# Reading a minibinder's interface with GTP cyclohydrolase 1

The target is GTP cyclohydrolase 1 from Mycobacterium: MLRHADLSMLAGGSPPAPDSISEVLIARPIPFHSLCEQHLLPFYGVVRVGYVPDETQLGPSELARIVDACARGIQIQRRMTTRIALWLHHQLAPRGVGVLVEAVHICTPPSRVSAVGTQTLTTAYYGSFFESTRARHEFLTLASQEQASTQKGK

The starting design is a 70-residue minibinder: MSNYDFKIPPDGRPVLFEVIDDKGTLKVTLDSKGKARVYRDGELIEEVSVKSFSEFHEFAEKKFEEFENE

Modelled complex:
């Protein structure tokens, strides 16, 4: 569960600040799998979500359910990414939202070795995350720090 | 979650969509003044004015589909 005072939520700085990125909530990576619309073969990876709430927050299990609902069935990764972001934008009315999907696609031409391990990144940013390069940078940094903090055990 | 037409937020909320894959990078943005911009591998390649978020979304979908079909 994310809280505004939790270290896992810090994207724009240590102390909260009003109106900008002071209460950015960063969710832990949410694993997903789906089927590629072009070849009906799997693609899978993680979804990273950050948002600046107004009045409503989601718990980790509810956020995971939203990601799973958007990933269910036959999808295009880019549209899945924008659909998650639009859902969050419309349903929570946050001040800003950022979604990053990192995925590997099994749809590999037999003649291309790099495509087997190729990762496709898709992003969608709304509101305060669009306006602030720092907020986007800190969103991506905190996602990396979440993995690094697990290593350090702090 | 099919083709649901979400209510468009009030004008002035900018958005950025981006795809990075082995062909390169396509980024499509909408600023607060209704200007849509398309960047290929960091270079601005197209700029148009749109009058609504729905119009922008249609524009962006078309650009990403073209990129994905290259």
């Amino acid at each position: 569960m994310l809280r505004h005072a939790d270290l896992s939520m810090l994207a724009g700085g240590s102390p909260p600040a009003p109106d900008s990125i002071s209460e950015v909530l960063i969710a832990r990576p949410i694993p997903f799998h789906s089927l590629c619309e072009q070849h009906l073969l799997p693609f899978y990876g993680v979804v990273r979500v950050g948002y600046v709430p107004d009045e409503t927050q989601l718990g980790p299990s509810e956020l995971a359910r939203i990601v799973d609902a958007c990933a269910r069935g036959i999808q295009i990764q880019r549209r899945m990414t924008t659909r998650i972001a639009l859902w969050l934008h419309h349903q929570l009315a946050p001040r800003g939202v950022g979604v990053l999907v990192e995925a590997v696609h099994i749809c590999t031409p037999p003649s291309r070795v790099s495509a087997v391990g190729t990762q496709t990144l898709t992003t969608a940013y709304y509101g305060s995350f669009f306006e602030s390069t720092r907020a986007r940078h800190e969103f991506l940094t905190l996602a990396s720090q979440e993995q690094a903090s697990t290593q350090k055990g702090k | 979650m099919s083709n649901y037409d979400f209510k468009i937020p009030p004008d002035g909320r900018p958005v950025l969509f981006e795809v990075i894959d082995d062909k390169g990078t396509l980024k499509v943005t909408l600023d607060s003044k209704g200007k849509a911009r398309v960047y290929r591998d960091g270079e601005l390649i197209e700029e148009v004015s749109v009058k609504s978020f729905s119009e922008f979304h249609e524009f962006a979908e078309k650009k990403f589909e073209e990129f994905e079909n290259e």

The binder's first strand pairs with a target strand through backbone hydrogen bonds to Leu121, Thr123 and Tyr125. Alongside, the target offers Leu86 and Tyr126 for packing, while its positively charged Arg78 and Arg79 face the binder's helix.

Every structure and outcome here is computed rather than measured. Each mutant is compared with the template, the best design so far.

## 1. F17L

Phe17, on the binder's first strand, rests against the target's Thr82, Ala124 and Tyr126. How does F17L affect binding?

Result: Favourably; predicted binding improves, and F17L enters the template. Leu17 keeps only the Ala124 contact, the pose shifts, and binder Phe53 leaves target Tyr126. A smaller side chain may let the strand settle more comfortably, despite touching less.

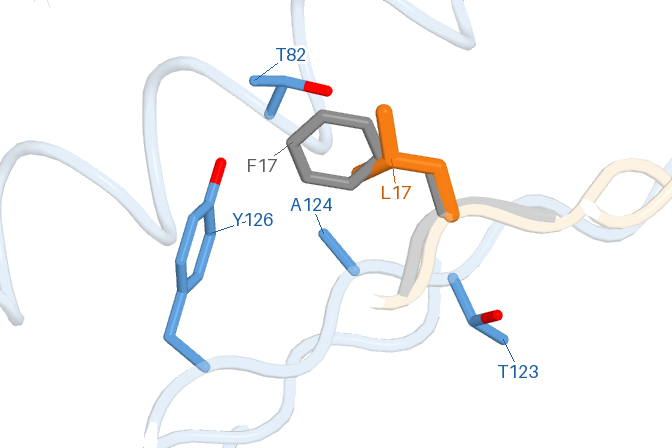
F17L near Thr82, Ala124 and Tyr126, with the old side chain gray, the new one orange and target residues blue. These views use one predicted model apiece and draw its polar contacts as dashes; the text counts only contacts that most of the models share.

## 2. R13S

Arg13 sits in a binder loop, against the target's His89. Would R13S be a step backward?

Result: No, a predicted step forward, and it is kept. Ser13 only grazes the target's His89 and Gly127, but the binder shifts and its Phe53 regains target Tyr126. Shedding a long, charged side chain may make room for that adjustment.

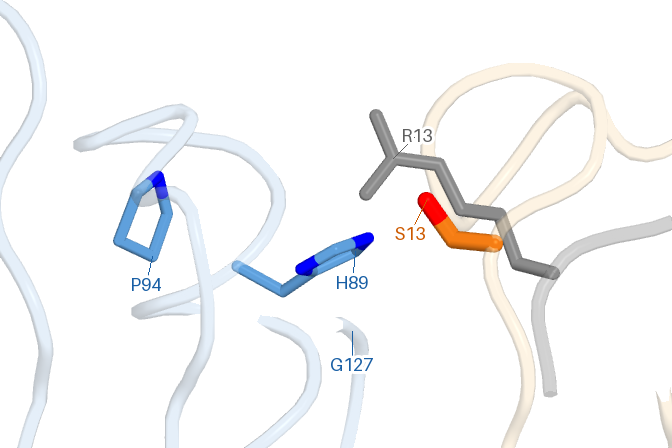
R13S near the target's His89, Pro94 and Gly127.

## 3. I20L

Ile20, on the binder's first strand, meets target Leu121 through both packing and a backbone hydrogen bond. Could I20L weaken the interaction?

Result: Unlikely; modelled binding stays similar, and the template is unchanged. Leu20 preserves both interactions, although binder Phe53 loses target Tyr126. Either isomer seems to serve here.

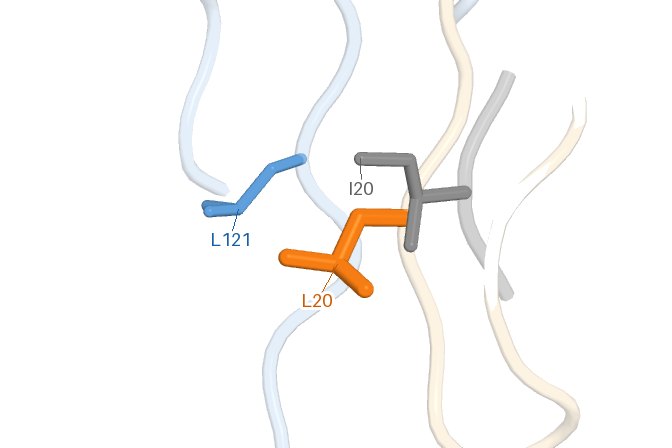
I20L beside the target's Leu121.

## 4. F64I

Phe64, on the binder's helix, lies against target Arg78. Should we expect F64I to boost binding?

Result: No, a steep decline is predicted. The mutant has no reliable pose from which to read contacts. An aromatic face can pack against arginine's flat, charged end, which branched isoleucine probably cannot imitate.

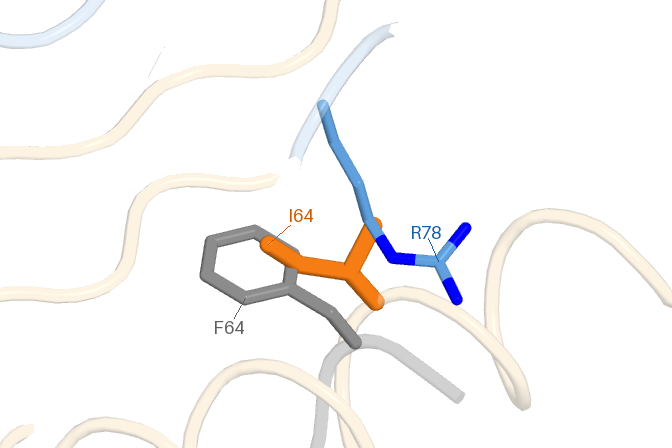
F64I beside the target's Arg78.

## 5. V15Y

Val15, on the binder's first strand, touches target Tyr126. Is a colleague right to suspect that V15Y binds more poorly?

Result: Yes, predicted binding is far poorer. Tyr15 still touches Tyr126, but binder Phe53 no longer does, and binder Pro14 loses its backbone hydrogen bond to target Gly127. The large ring probably crowds this end of the strand pairing.

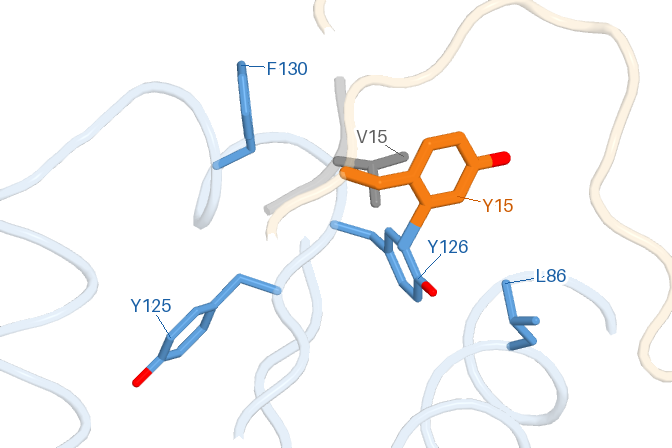
V15Y among the target's Leu86, Tyr125, Tyr126 and Phe130.

## 6. P9Y

Pro9, in a binder loop, leans on target His89. If the budget covers only improvements, does P9Y qualify?

Result: It doesn't; computed binding falls sharply, and the binder cannot be placed with confidence. Proline restricts the backbone, so a bulky, more flexible replacement may upset the loop's shape.

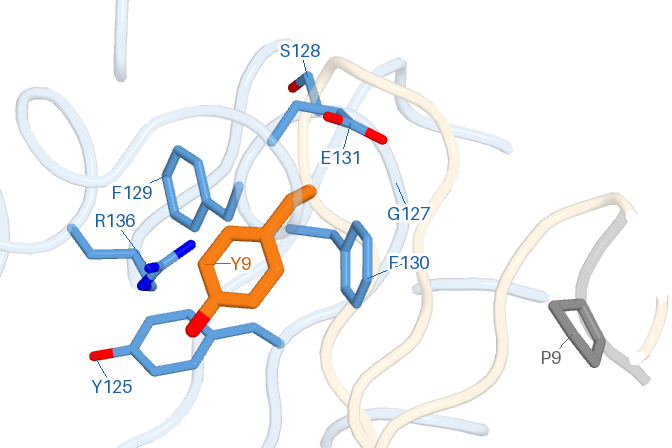
P9Y laid onto the earlier design's pose, near target residues including Tyr125, Phe130, Glu131 and Arg136.

## 7. E61Y

Glu61, on the binder's helix, forms salt bridges with the target's Arg78 and Arg79. What is the effect of E61Y?

Result: Very unfavourable; predicted binding suffers badly, and no dependable pose emerges. Tyrosine removes a negative charge and adds bulk beside the arginines, and either change could be responsible.

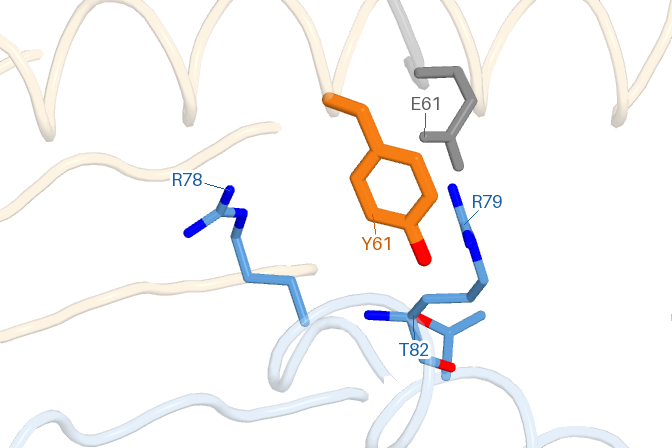
E61Y near the target's Arg78, Arg79 and Thr82.

## 8. V15A

The binder's strand still has Val15 against target Tyr126. Would V15A set the binder back?

Result: No, it is a large predicted advance, and V15A joins the template. Ala15 retains the Tyr126 contact. Binder Ser13 gains a hydrogen bond to the backbone of target Gly127, while binder Asp22 and His57 reach the target's Thr118 and Leu86, respectively. Some packing on the target's Phe130 and Leu121 is lost. Taken with V15Y, this suggests a tight spot where a small side chain lets neighbouring parts seat better.

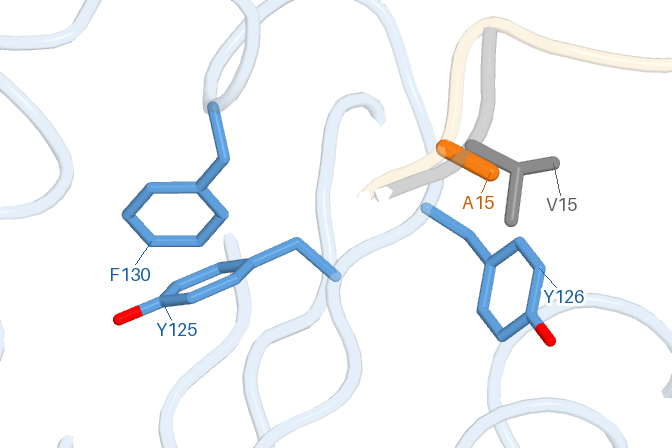
V15A near the target's Tyr125, Tyr126 and Phe130.

## 9. F64W

The ring of the binder's helical Phe64 rests on target Arg78. Could F64W loosen the interaction?

Result: Yes, it is expected to weaken it greatly. Trp64 still meets Arg78, and packing on the target's Phe130 and Leu121 returns, while binder Asp22 leaves target Thr118. These contacts don't explain so large a drop; the bigger ring may fit awkwardly.

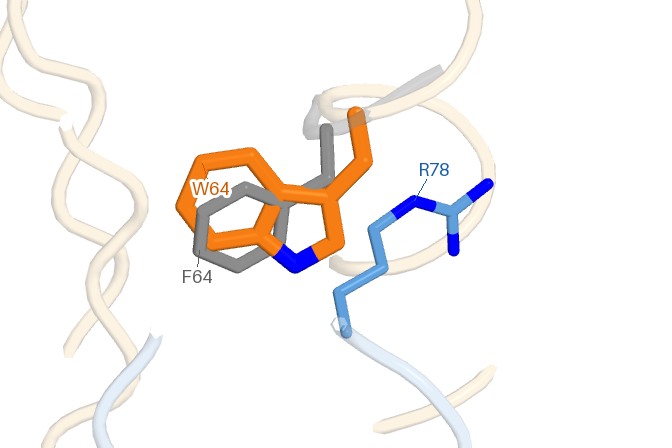
F64W beside the target's Arg78.

## 10. F64D

F64D puts a negative charge where binder Phe64 meets target Arg78. Is a boost likely?

Result: No, the prediction is a large decline. Asp64 touches Arg78 and forms a salt bridge with it, but binder Glu61 loses its own bridge to that arginine. Farther off, contacts with the target's Glu131 and Thr118 go, while those with Phe130 return. The new charge pair may merely displace an existing one, at the cost of the ring.

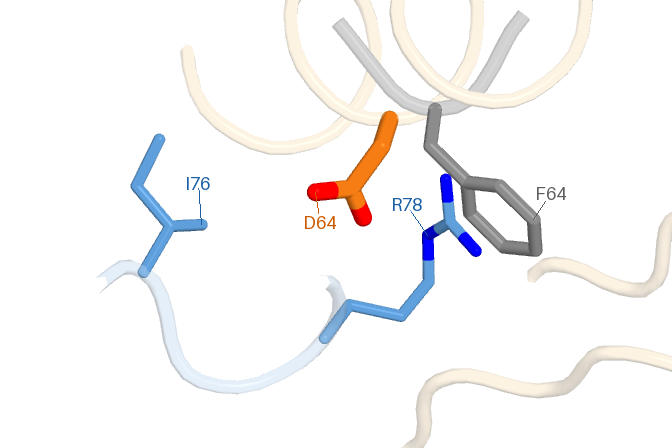
F64D near the target's Ile76 and Arg78.

## 11. Y4F

Tyr4, in the binder's opening loop, has no consistent contact with the target. Suppose a colleague expects Y4F to bind more poorly: do the predictions agree?

Result: No, predicted binding is comparable, so Tyr4 stays. Phe4 also finds no steady partner, though binder Ile20 regains packing on target Leu121. The hydroxyl appears dispensable.

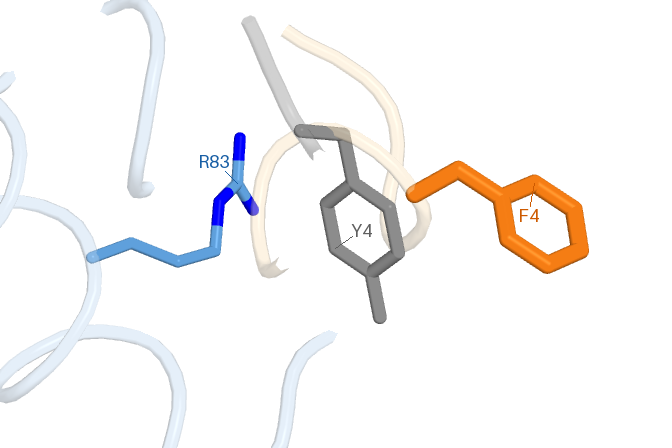
Y4F with the target's Arg83.

## 12. Y4E

Y4E replaces the same unengaged binder tyrosine with an acid. Does it earn a place on a budget reserved for gains?

Result: It doesn't; modelled binding goes down. Glu4 makes no lasting target contact, and binder Pro14 picks up target Phe130, neither of which explains the loss. Since phenylalanine is tolerated, the ring may support the binder's own structure.

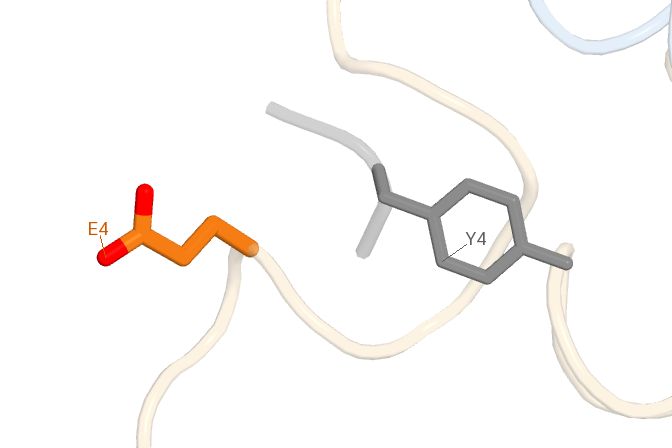
Y4E, with the old binder laid onto the new pose and no target residue close enough to draw.

## 13. E65D

Glu65, on the binder's helix, makes a salt bridge with target Arg79. How should we characterise E65D?

Result: Neutral; predicted binding is essentially unaltered, and Glu65 stays. Asp65 bridges to both Arg78 and Arg79, and binder Glu61 adds packing on Arg79. Extra charge pairing may offer little when the arginines already have partners.

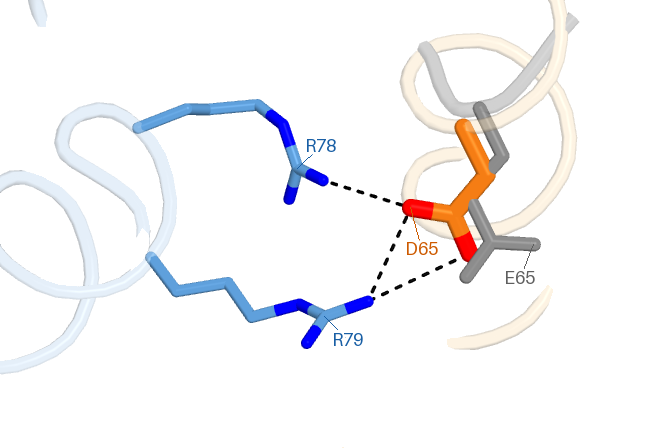
E65D beside the target's Arg78 and Arg79.

## 14. M1Q

Met1, at the binder's N-terminus, has no stable target contact. Would M1Q lose ground?

Result: No, the prediction is more like standing still, and the template holds. Gln1 is equally unengaged, as suits a position outside the interface.

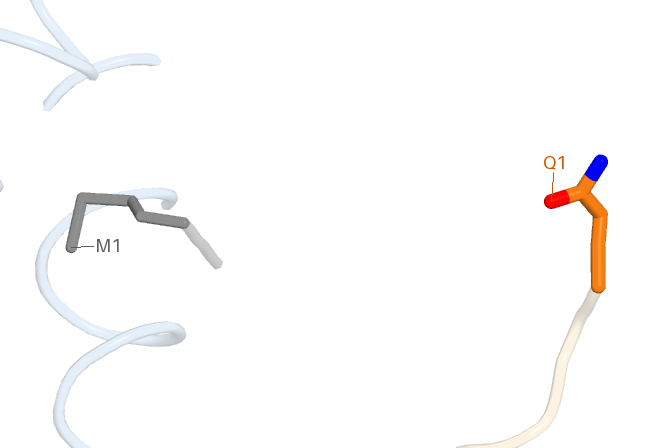
M1Q, with the old binder laid onto the new pose and no target residue near enough to show.

## 15. L17Y

Leu17, on the binder's first strand, contacts target Ala124. Could L17Y weaken binding?

Result: Yes, it is predicted to. Tyr17 touches the target's Thr82, Ala124 and Tyr126 and hydrogen-bonds to the last, and binder Pro9 gains contacts too. However, binder Phe53 and His57 leave target Leu86, and binder Ser13 loses its bond to target Gly127. As with the original phenylalanine, a ring here may buy local contacts at the expense of overall fit.

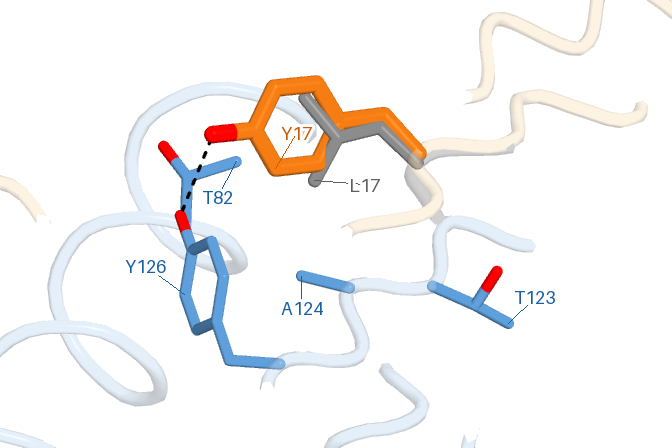
L17Y among the target's Thr82, Thr123, Ala124 and Tyr126.

## 16. E65Q

E65Q removes the charge that binder Glu65 pairs with target Arg79. Should we expect stronger binding?

Result: No, computed binding hardly changes, and the mutation is not kept. Gln65 only brushes Arg78 and Arg79, while binder Ile20 again packs against target Leu121. Together with E65D, this suggests that salt bridges from position 65 contribute little.

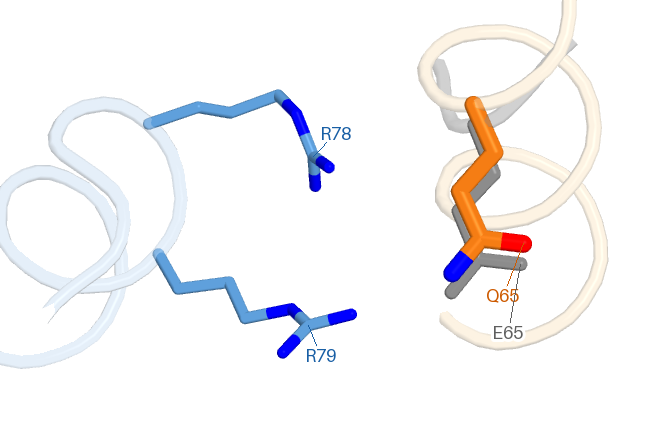
E65Q beside the target's Arg78 and Arg79.

## What this target wants

The best design carries R13S+V15A+F17L and is predicted to bind far better than the start: MSNYDFKIPPDGSPALLEVIDDKGTLKVTLDSKGKARVYRDGELIEEVSVKSFSEFHEFAEKKFEEFENE

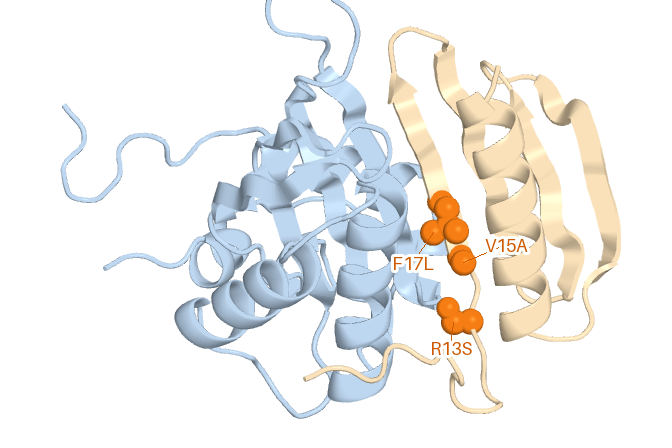
The final complex, with the target pale blue, the binder pale orange and the side chains changed by R13S+V15A+F17L as orange spheres.

The predictions favour a binder strand whose residues 16, 18 and 20 pair with the target's backbone at Tyr125, Thr123 and Leu121. Modest side chains do best nearby: serine at 13, alanine at 15 and leucine at 17. In this confidently modelled interface, binder Phe53 and His57 cover the target's Leu86 and Tyr126.

On the binder's helix, the predictions favour phenylalanine at 64 against target Arg78, and glutamate at 61 bridging Arg78 and Arg79. Binder positions 1, 20 and 65 tolerate the replacements tried.

They argue against aromatic rings at binder positions 15 and 17, tyrosine in place of Pro9 or Glu61, glutamate at 4, and isoleucine, tryptophan or aspartate at 64. An added contact is best judged alongside whatever it displaces.